The starting design was an 85-residue helical minibinder set against a transposase IS200-like domain-containing protein from Spirochaetota.

Target sequence: MRHSRILSEGSWYHVFAKINRGECIFDNKEIKRLFLKVVLRAKTKARHPYKFEIANFCIMGNHIHFLIRPAKGESLSKIMQWILSVFAIHYNKIIQANGHVWHDRFKSVIINTIRQFILVYEYISNNPIKAGLCTLSSAYQYCGEYFISKDDFRIIEKDFKF

Starting binder: MLEQIVRNPTAKQIKFLSKLVRSVAKKDPKVAKKILSLVFKIEKEGSVSKEEIEDMKKEMRKFIRNKDLSPELTDMARYFIKHIL

Co-folded model of the target and the binder:
Amino acid sequence: MRHSRILSEGSWYHVFAKINRGECIFDNKEIKRLFLKVVLRAKTKARHPYKFEIANFCIMGNHIHFLIRPAKGESLSKIMQWILSVFAIHYNKIIQANGHVWHDRFKSVIINTIRQFILVYEYISNNPIKAGLCTLSSAYQYCGEYFISKDDFRIIEKDFKF
Amino acid sequence: MLEQIVRNPTAKQIKFLSKLVRSVAKKDPKVAKKILSLVFKIEKEGSVSKEEIEDMKKEMRKFIRNKDLSPELTDMARYFIKHIL
């Protein structure tokens, strides 16, 4: 079935993107920090700052998850393509390489109900625990619950609507 | 109140509710399903009756009484009854 990224006003999406060949490039904390800087830059860049909300996220060793909502008039595809491409450029400069960093296009599933949102939210928070990266998701610096626990709302939205 | 949370949650409220639902589901999936059904009805219809809220409170009190819950889950369930329902 074709993965069509239809822009939907006010819709939440569960997004994931996987590193090429399943490489665990994110085991390096500096690479995780780079990814977060790129995400923040997407919101704050001087030219054409993207408007979007993130309710939750996690960075795993070889993939990432977002629970994300583009603002009215924004394209999920453009936002995600920008984030992944800019990250790939900087990553390749750091390791002095070229070629594909990401396995393929990001995958997305539209969230139609708050019931789905709640379940996806927990799924994302539980991912680092299941992977043995932490025993509490609020202790894992590269997921949304950590930022909530620190009252840091630069990336995670403090309040949001459905 | 749950209706307000369903419409305009804070990040902390969603974190709490998500953790509660998962933790309850580990002990009794039927109770977790009832919580989610109440949330879905509020989303679909805009509100639920006082009777439905009181029924959910009764279910949660039964859950606390009849299941061997960790102190953490007990505290979350009591908070849900007192401050969210």
């Amino acid at each position: 079935m074709r993965h069509s990224r239809i822009l939907s006003e006010g819709s939440w999406y569960h997004v994931f993107a996987k590193i090429n060949r399943g490489e665990c490039i994110f085991d390096n904390k500096e690479i995780k920090r780079l990814f977060l800087k790129v995400v923040l830059r997407a919101k704050t860049k001087a030219r054409h700052p993207y408007k979007f909300e993130i309710a939750n996220f996690c960075i795993m060793g070889n993939h990432i998850h977002f629970l994300i909502r583009p603002a009215k008039g924004e394209s999920l595809s453009k936002i995600m393509q920008w984030i992944l491409s800019v990250f790939a450029i900087h990553y390749n400069k750091i390791i002095q390489a070229n070629g594909h960093v990401w396995h393929d296009r990001f995958k997305s599933v539209i969230i139609n109900t708050i019931r789905q949102f709640i379940l996806v939210y927990e799924y994302i928070s539980n991912n680092p625990i299941k992977a043995g990266l932490c025993t509490l998701s609020s202790a894992y610096q590269y997921c949304g619950e950590y930022f909530i626990s620190k009252d840091d709302f630069r990336i995670i939205e403090k309040d949001f609507k459905f | 109140m749950l209706e307000q949370i369903v419409r305009n949650p804070t990040a902390k409220q969603i974190k709490f509710l998500s953790k509660l639902v998962r933790s309850v589901a580990k002990k009794d999936p039927k109770v977790a399903k009832k919580i989610l059904s109440l949330v879905f009805k509020i989303e679909k219809e805009g509100s639920v009756s006082k009777e439905e809220i009181e029924d959910m409170k009764k279910e949660m009190r039964k859950f606390i009484r009849n299941k061997d819950l960790s102190p953490e889950l007990t505290d979350m369930a009591r908070y849900f009854i007192k401050h969210i329902l």

All structures and outcomes here were computed with a structural model and, though plausible, have not been checked by experiment.

The binder's second helix lay across a largely hydrophobic surface, with Ile14 against the target's Phe117, Tyr121, Phe160 and Phe162. Just before it, the binder's Pro9 and Ala11 formed backbone hydrogen bonds with the target's C-terminal tail. The third helix covered the target's Thr113, Ile114, Arg115 and Ile118. Each mutant was made from, and compared with, the best design so far, called the reference.

The first replacement, Lys15Arg in the second helix, was predicted to bind far better. Lysine had rested against the target's Tyr121 and Glu145. Arginine hydrogen-bonded to Tyr121 and to the target's backbone at Glu157 and Lys158, and also touched Ile148 and Phe160. Its guanidinium group can donate hydrogen bonds in several directions, which probably suited the exposed backbone of the tail. The binder shifted, giving up its Ala11 backbone bond to Lys158 and its Lys12 salt bridge to the target's Asp151. This mutant became the reference.

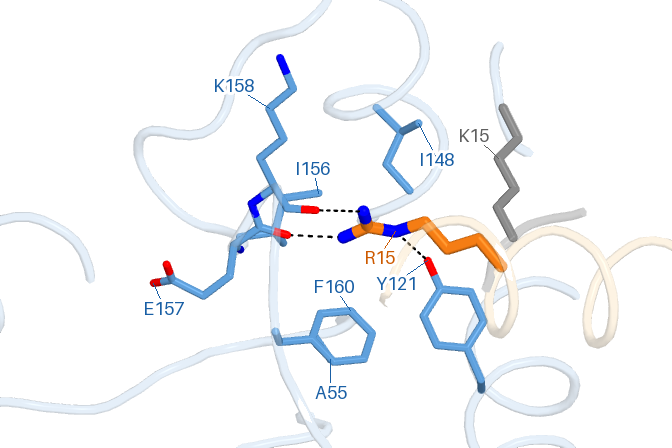
Lys15Arg, with the old side chain in gray, the new one in orange and target residues, including Tyr121, Glu157 and Lys158, in blue. These views use one predicted model apiece and draw its polar contacts as dashes; a bond that most other predictions lack is treated as absent in the text.

Thr10Phe, in the loop before the second helix, made binding far less likely, by the model. Threonine had only grazed the target's Phe160, whereas phenylalanine leaned on Lys161. A bulky ring may fit poorly where this loop meets the tail, but the contacts did not explain so large a loss. Thr10 stayed.

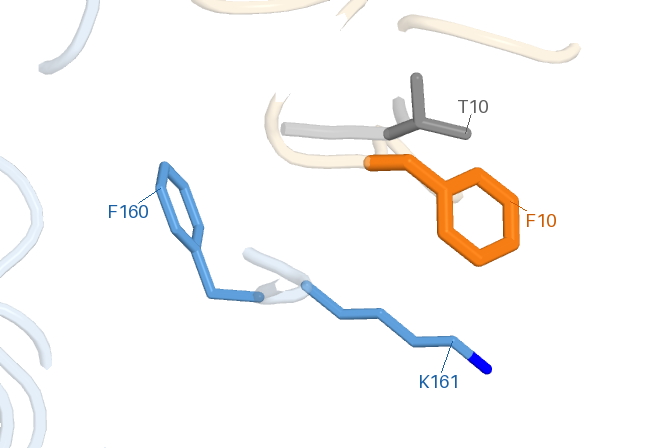
Thr10Phe beside the target's Phe160 and Lys161.

The next mutant combined Arg22Gly in the second helix with Lys33Glu in the third, and was predicted to bind better. Arg22 had lain against the target's Glu122 and Asn126, while glycine hardly reached Glu122. Neither residue at position 33 made a lasting contact at this stage. Elsewhere, the binder's Ser18 and Val39 gained contact with the target's Ile118 and Ile114, respectively, so the helices may have settled more snugly. Neither replacement could be credited alone, and both were carried forward.

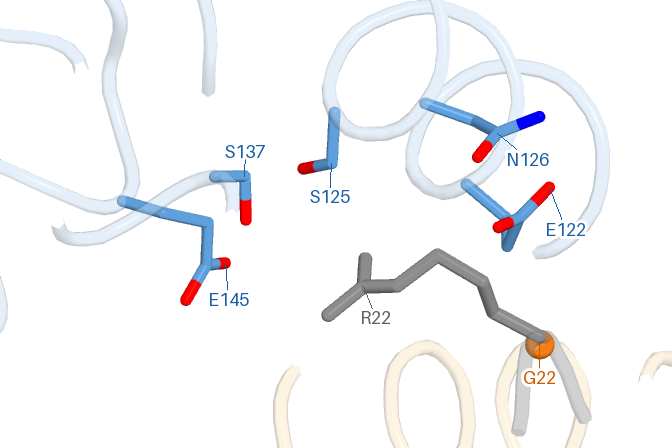
Arg22Gly with nearby target residues, including Glu122 and Asn126.

With Phe40Asp, in the third helix, the design was more likely to bind, by the model. Phenylalanine had lain against the target's Arg115. Aspartate kept that contact and added a salt bridge, suggesting that a negative charge was a better partner for this arginine than an aromatic ring. The binder's Lys19 also gained a salt bridge to the target's Glu145. Asp40 joined the reference.

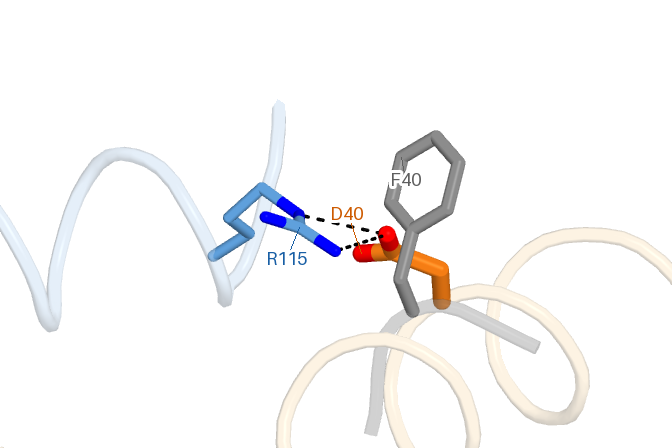
Phe40Asp next to the target's Arg115.

Ser37Asn, about a helical turn away, left predicted binding essentially unchanged. Serine had scarcely reached the target's Arg115, and the longer asparagine hydrogen-bonded to it. An added hydrogen bond need not help, since polar groups give up bonds with water to form it. The reference kept Ser37.

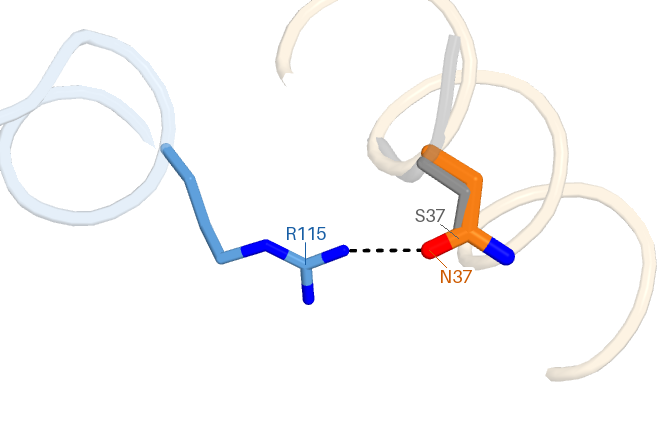
Ser37Asn and the target's Arg115.

Back in the second helix, Ser18Leu was predicted to bind far worse. Serine had sat against the target's Ile118 and Tyr121, and leucine extended to Phe117 as well. However, hydrogen bonds were lost from the binder's Ala11 to the target's Phe160, and from its Arg15 to the target's Tyr121 and Ala55. Although leucine matched the hydrophobic surroundings, its bulk probably disturbed the neighboring fit. It was not kept.

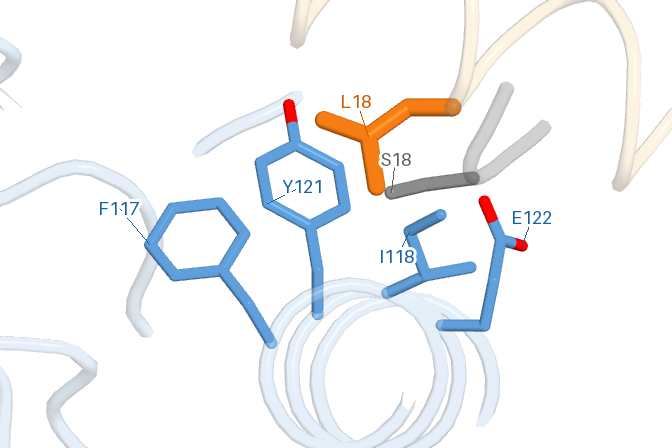
Ser18Leu among the target's Phe117, Ile118, Tyr121 and Glu122.

Pairing Arg15Phe with Ser18Arg gave a mutant far less likely to bind, by the model. Phenylalanine lost the side-chain hydrogen bonds of Arg15 and only brushed the target's Tyr121 and Ile148. Arg18 formed salt bridges with the target's Glu122 and Glu145, but the binder's Lys19 lost its own bridge to Glu145, and its Leu36 came away from Ile118. Either replacement, or both, could have caused the decline, and neither was retained.

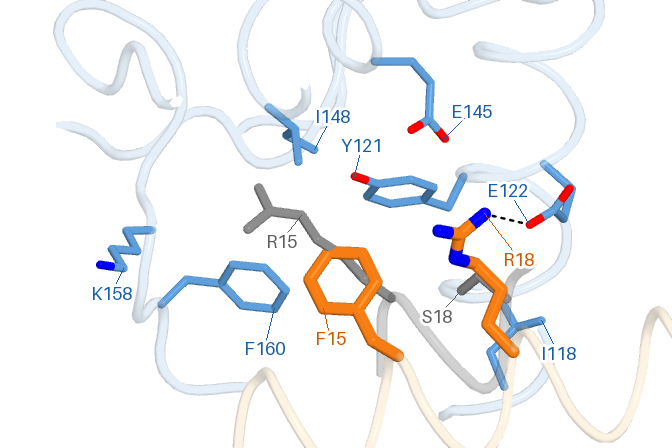
Arg15Phe and Ser18Arg with target residues including Tyr121, Glu122, Glu145 and Ile148.

Ser18Ile together with Asp40Gln was predicted to bind much worse. Isoleucine reached the target's Phe117 and Glu122 in addition to serine's partners, while the binder's Arg15 lost its hold on the target's Tyr121 and Ala55. Neutral Gln40 still touched the target's Arg115 but could not form the salt bridge. The effects could not be separated, although the resemblance to Ser18Leu suggested crowding at position 18. The reference stood.

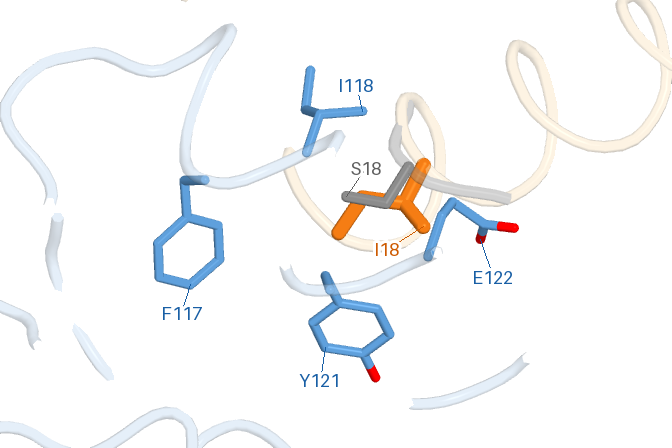
Ser18Ile facing the target's Phe117, Ile118, Tyr121 and Glu122.

Arg15Ala was predicted to bind better. Alanine gave up the arginine's hydrogen-bond network and kept only a contact with the target's Tyr121. The binder shifted, and its Arg7 and Pro9 formed backbone hydrogen bonds with the target's Phe162 and Phe160, while its Asn8 met Lys161. The binder's Ala11 traded its backbone bond with Phe160 for one with Lys158. Arginine and alanine apparently supported different ways of holding the tail, with the longer backbone pairing preferable here. This mutant became the reference.

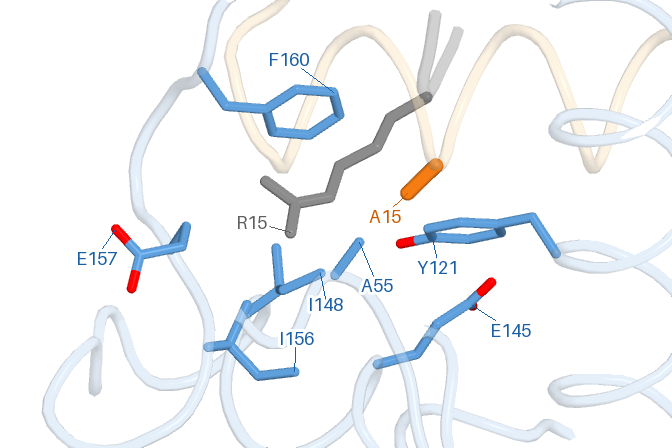
Arg15Ala with target residues including Ala55, Tyr121, Ile148 and Phe160.

At the start of the second helix, Ala11Leu made the design far less likely to bind, by the model. Alanine had nestled against the target's Ile148 and Lys158. Leucine added contacts with Ile156 and Phe160 but lost the backbone bond to Lys158, and the backbone bonds from the binder's Arg7 and Pro9 went too. The larger side chain probably wedged the paired backbones apart. Ala11 was retained.

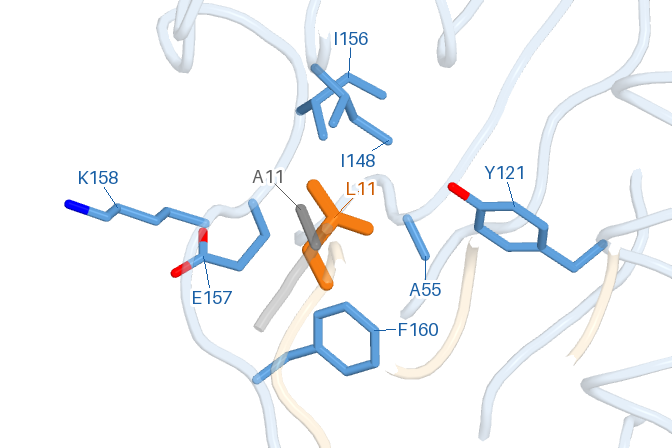
Ala11Leu amid target residues including Ile148, Ile156, Lys158 and Phe160.

Arg7Leu, in the first helix, was predicted to bind about as well as the reference. Both residues made the same backbone hydrogen bond with the target's Phe162, an interaction that did not involve the side chain. Leucine was not adopted.

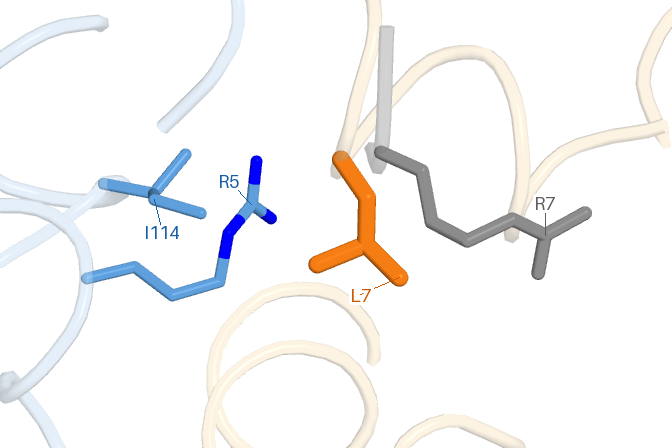
Arg7Leu with the target's Arg5 and Ile114.

Arg7Ser made no appreciable difference to modelled binding. The backbone bond to the target's Phe162 again persisted. With charged, hydrophobic and small polar residues faring alike, this position seemed to contribute through its main chain. Arg7 remained.

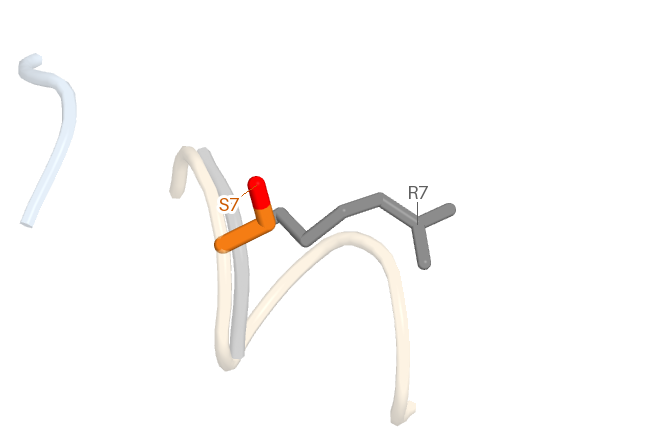
Arg7Ser, with no target residue near enough to be drawn.

Glu43Pro, in the third helix, was predicted to bind worse. Glutamate had touched the target's Thr113 and Ile114 and hydrogen-bonded to the backbone of Ile114. Proline kept only the contact with Ile114. A carboxylate suits the free backbone amides at the start of a target helix, so losing it probably mattered, and proline may also have strained the binder's own helix. Glu43 stayed.

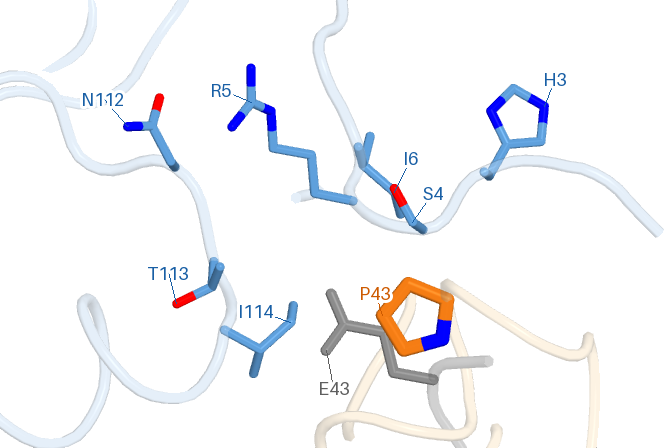
Glu43Pro near target residues including Asn112, Thr113 and Ile114.

A mutant carrying Lys19Gly and Val21Asn, both in the second helix, was about as likely to bind as the reference, by the model. Lys19 by then only skimmed the target's Glu122 and Leu136, and glycine made no persistent contact. Val21 had rested on the target's Ile118, which asparagine touched only lightly. Meanwhile, the binder's Asp40 gained contact with the target's Arg115. The lost contacts may have been minor or offset, and the pair was not carried forward.

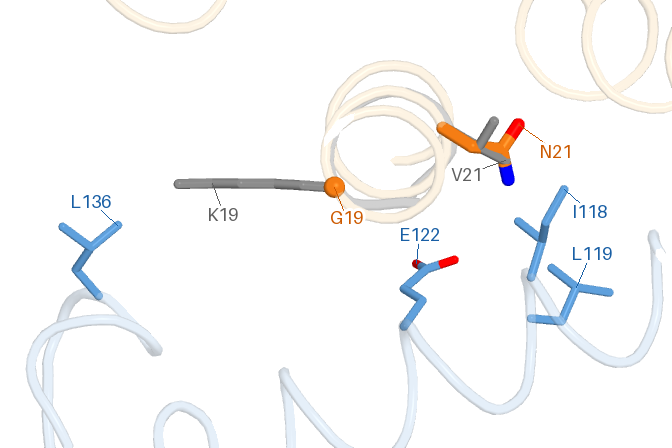
Lys19Gly and Val21Asn with the target's Ile118, Leu119, Glu122 and Leu136.

After Ala15Met, predicted binding was much the same. Methionine kept alanine's contact with the target's Tyr121 and reached Glu145 and Ile148, while the binder's Lys19 regained its salt bridge to Glu145. There was evidently room for a flexible side chain, but filling it brought no clear benefit. Ala15 was kept.

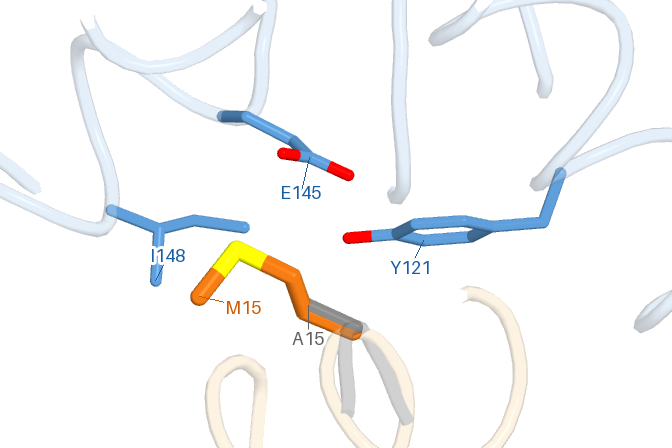
Ala15Met against the target's Tyr121, Glu145 and Ile148.

The best design overall was the reference reached with Arg15Ala. It differed from the start by Lys15Ala, Arg22Gly, Lys33Glu and Phe40Asp, and was predicted to bind far better, with a confidently modelled interface.

Final binder: MLEQIVRNPTAKQIAFLSKLVGSVAKKDPKVAEKILSLVDKIEKEGSVSKEEIEDMKKEMRKFIRNKDLSPELTDMARYFIKHIL

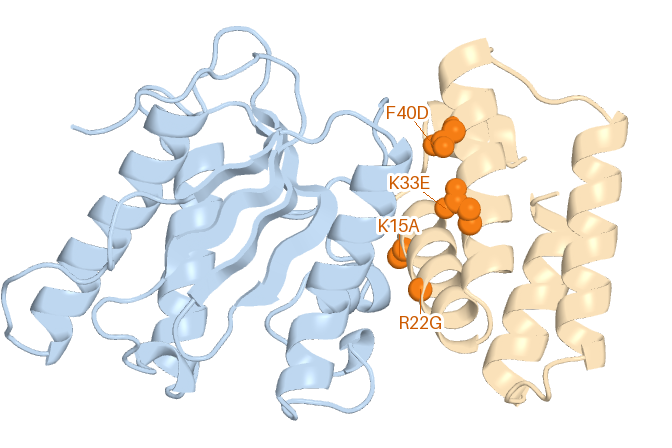
The whole final complex, with the target in pale blue, the binder in pale orange and side chains that differ from the start as orange spheres.

For this target, the predictions favored a binder whose backbone at positions 7 to 11 paired with the target's tail from Lys158 to Phe162. Next to that pairing, the binder's hydrophobic Ile14 met the target's aromatic residues, while its Leu17, Val21, Leu36 and Val39 together covered Ile118 and Ile114. Acidic residues suited the third helix: in the best design, Glu33 and Asp40 formed salt bridges with the target's Arg115, and Glu43 bonded to the backbone of Ile114. The binder's Lys12 supplied a positive partner for the target's Asp151.

The predictions also favored small side chains at binder positions 11 and 18. Alanine sufficed at 15, where methionine did as well, and position 7 tolerated varied side chains. They argued against an aromatic ring at 10, proline at 43, and bulk at 11 or 18, where extra side-chain contacts came at the expense of nearby hydrogen bonds.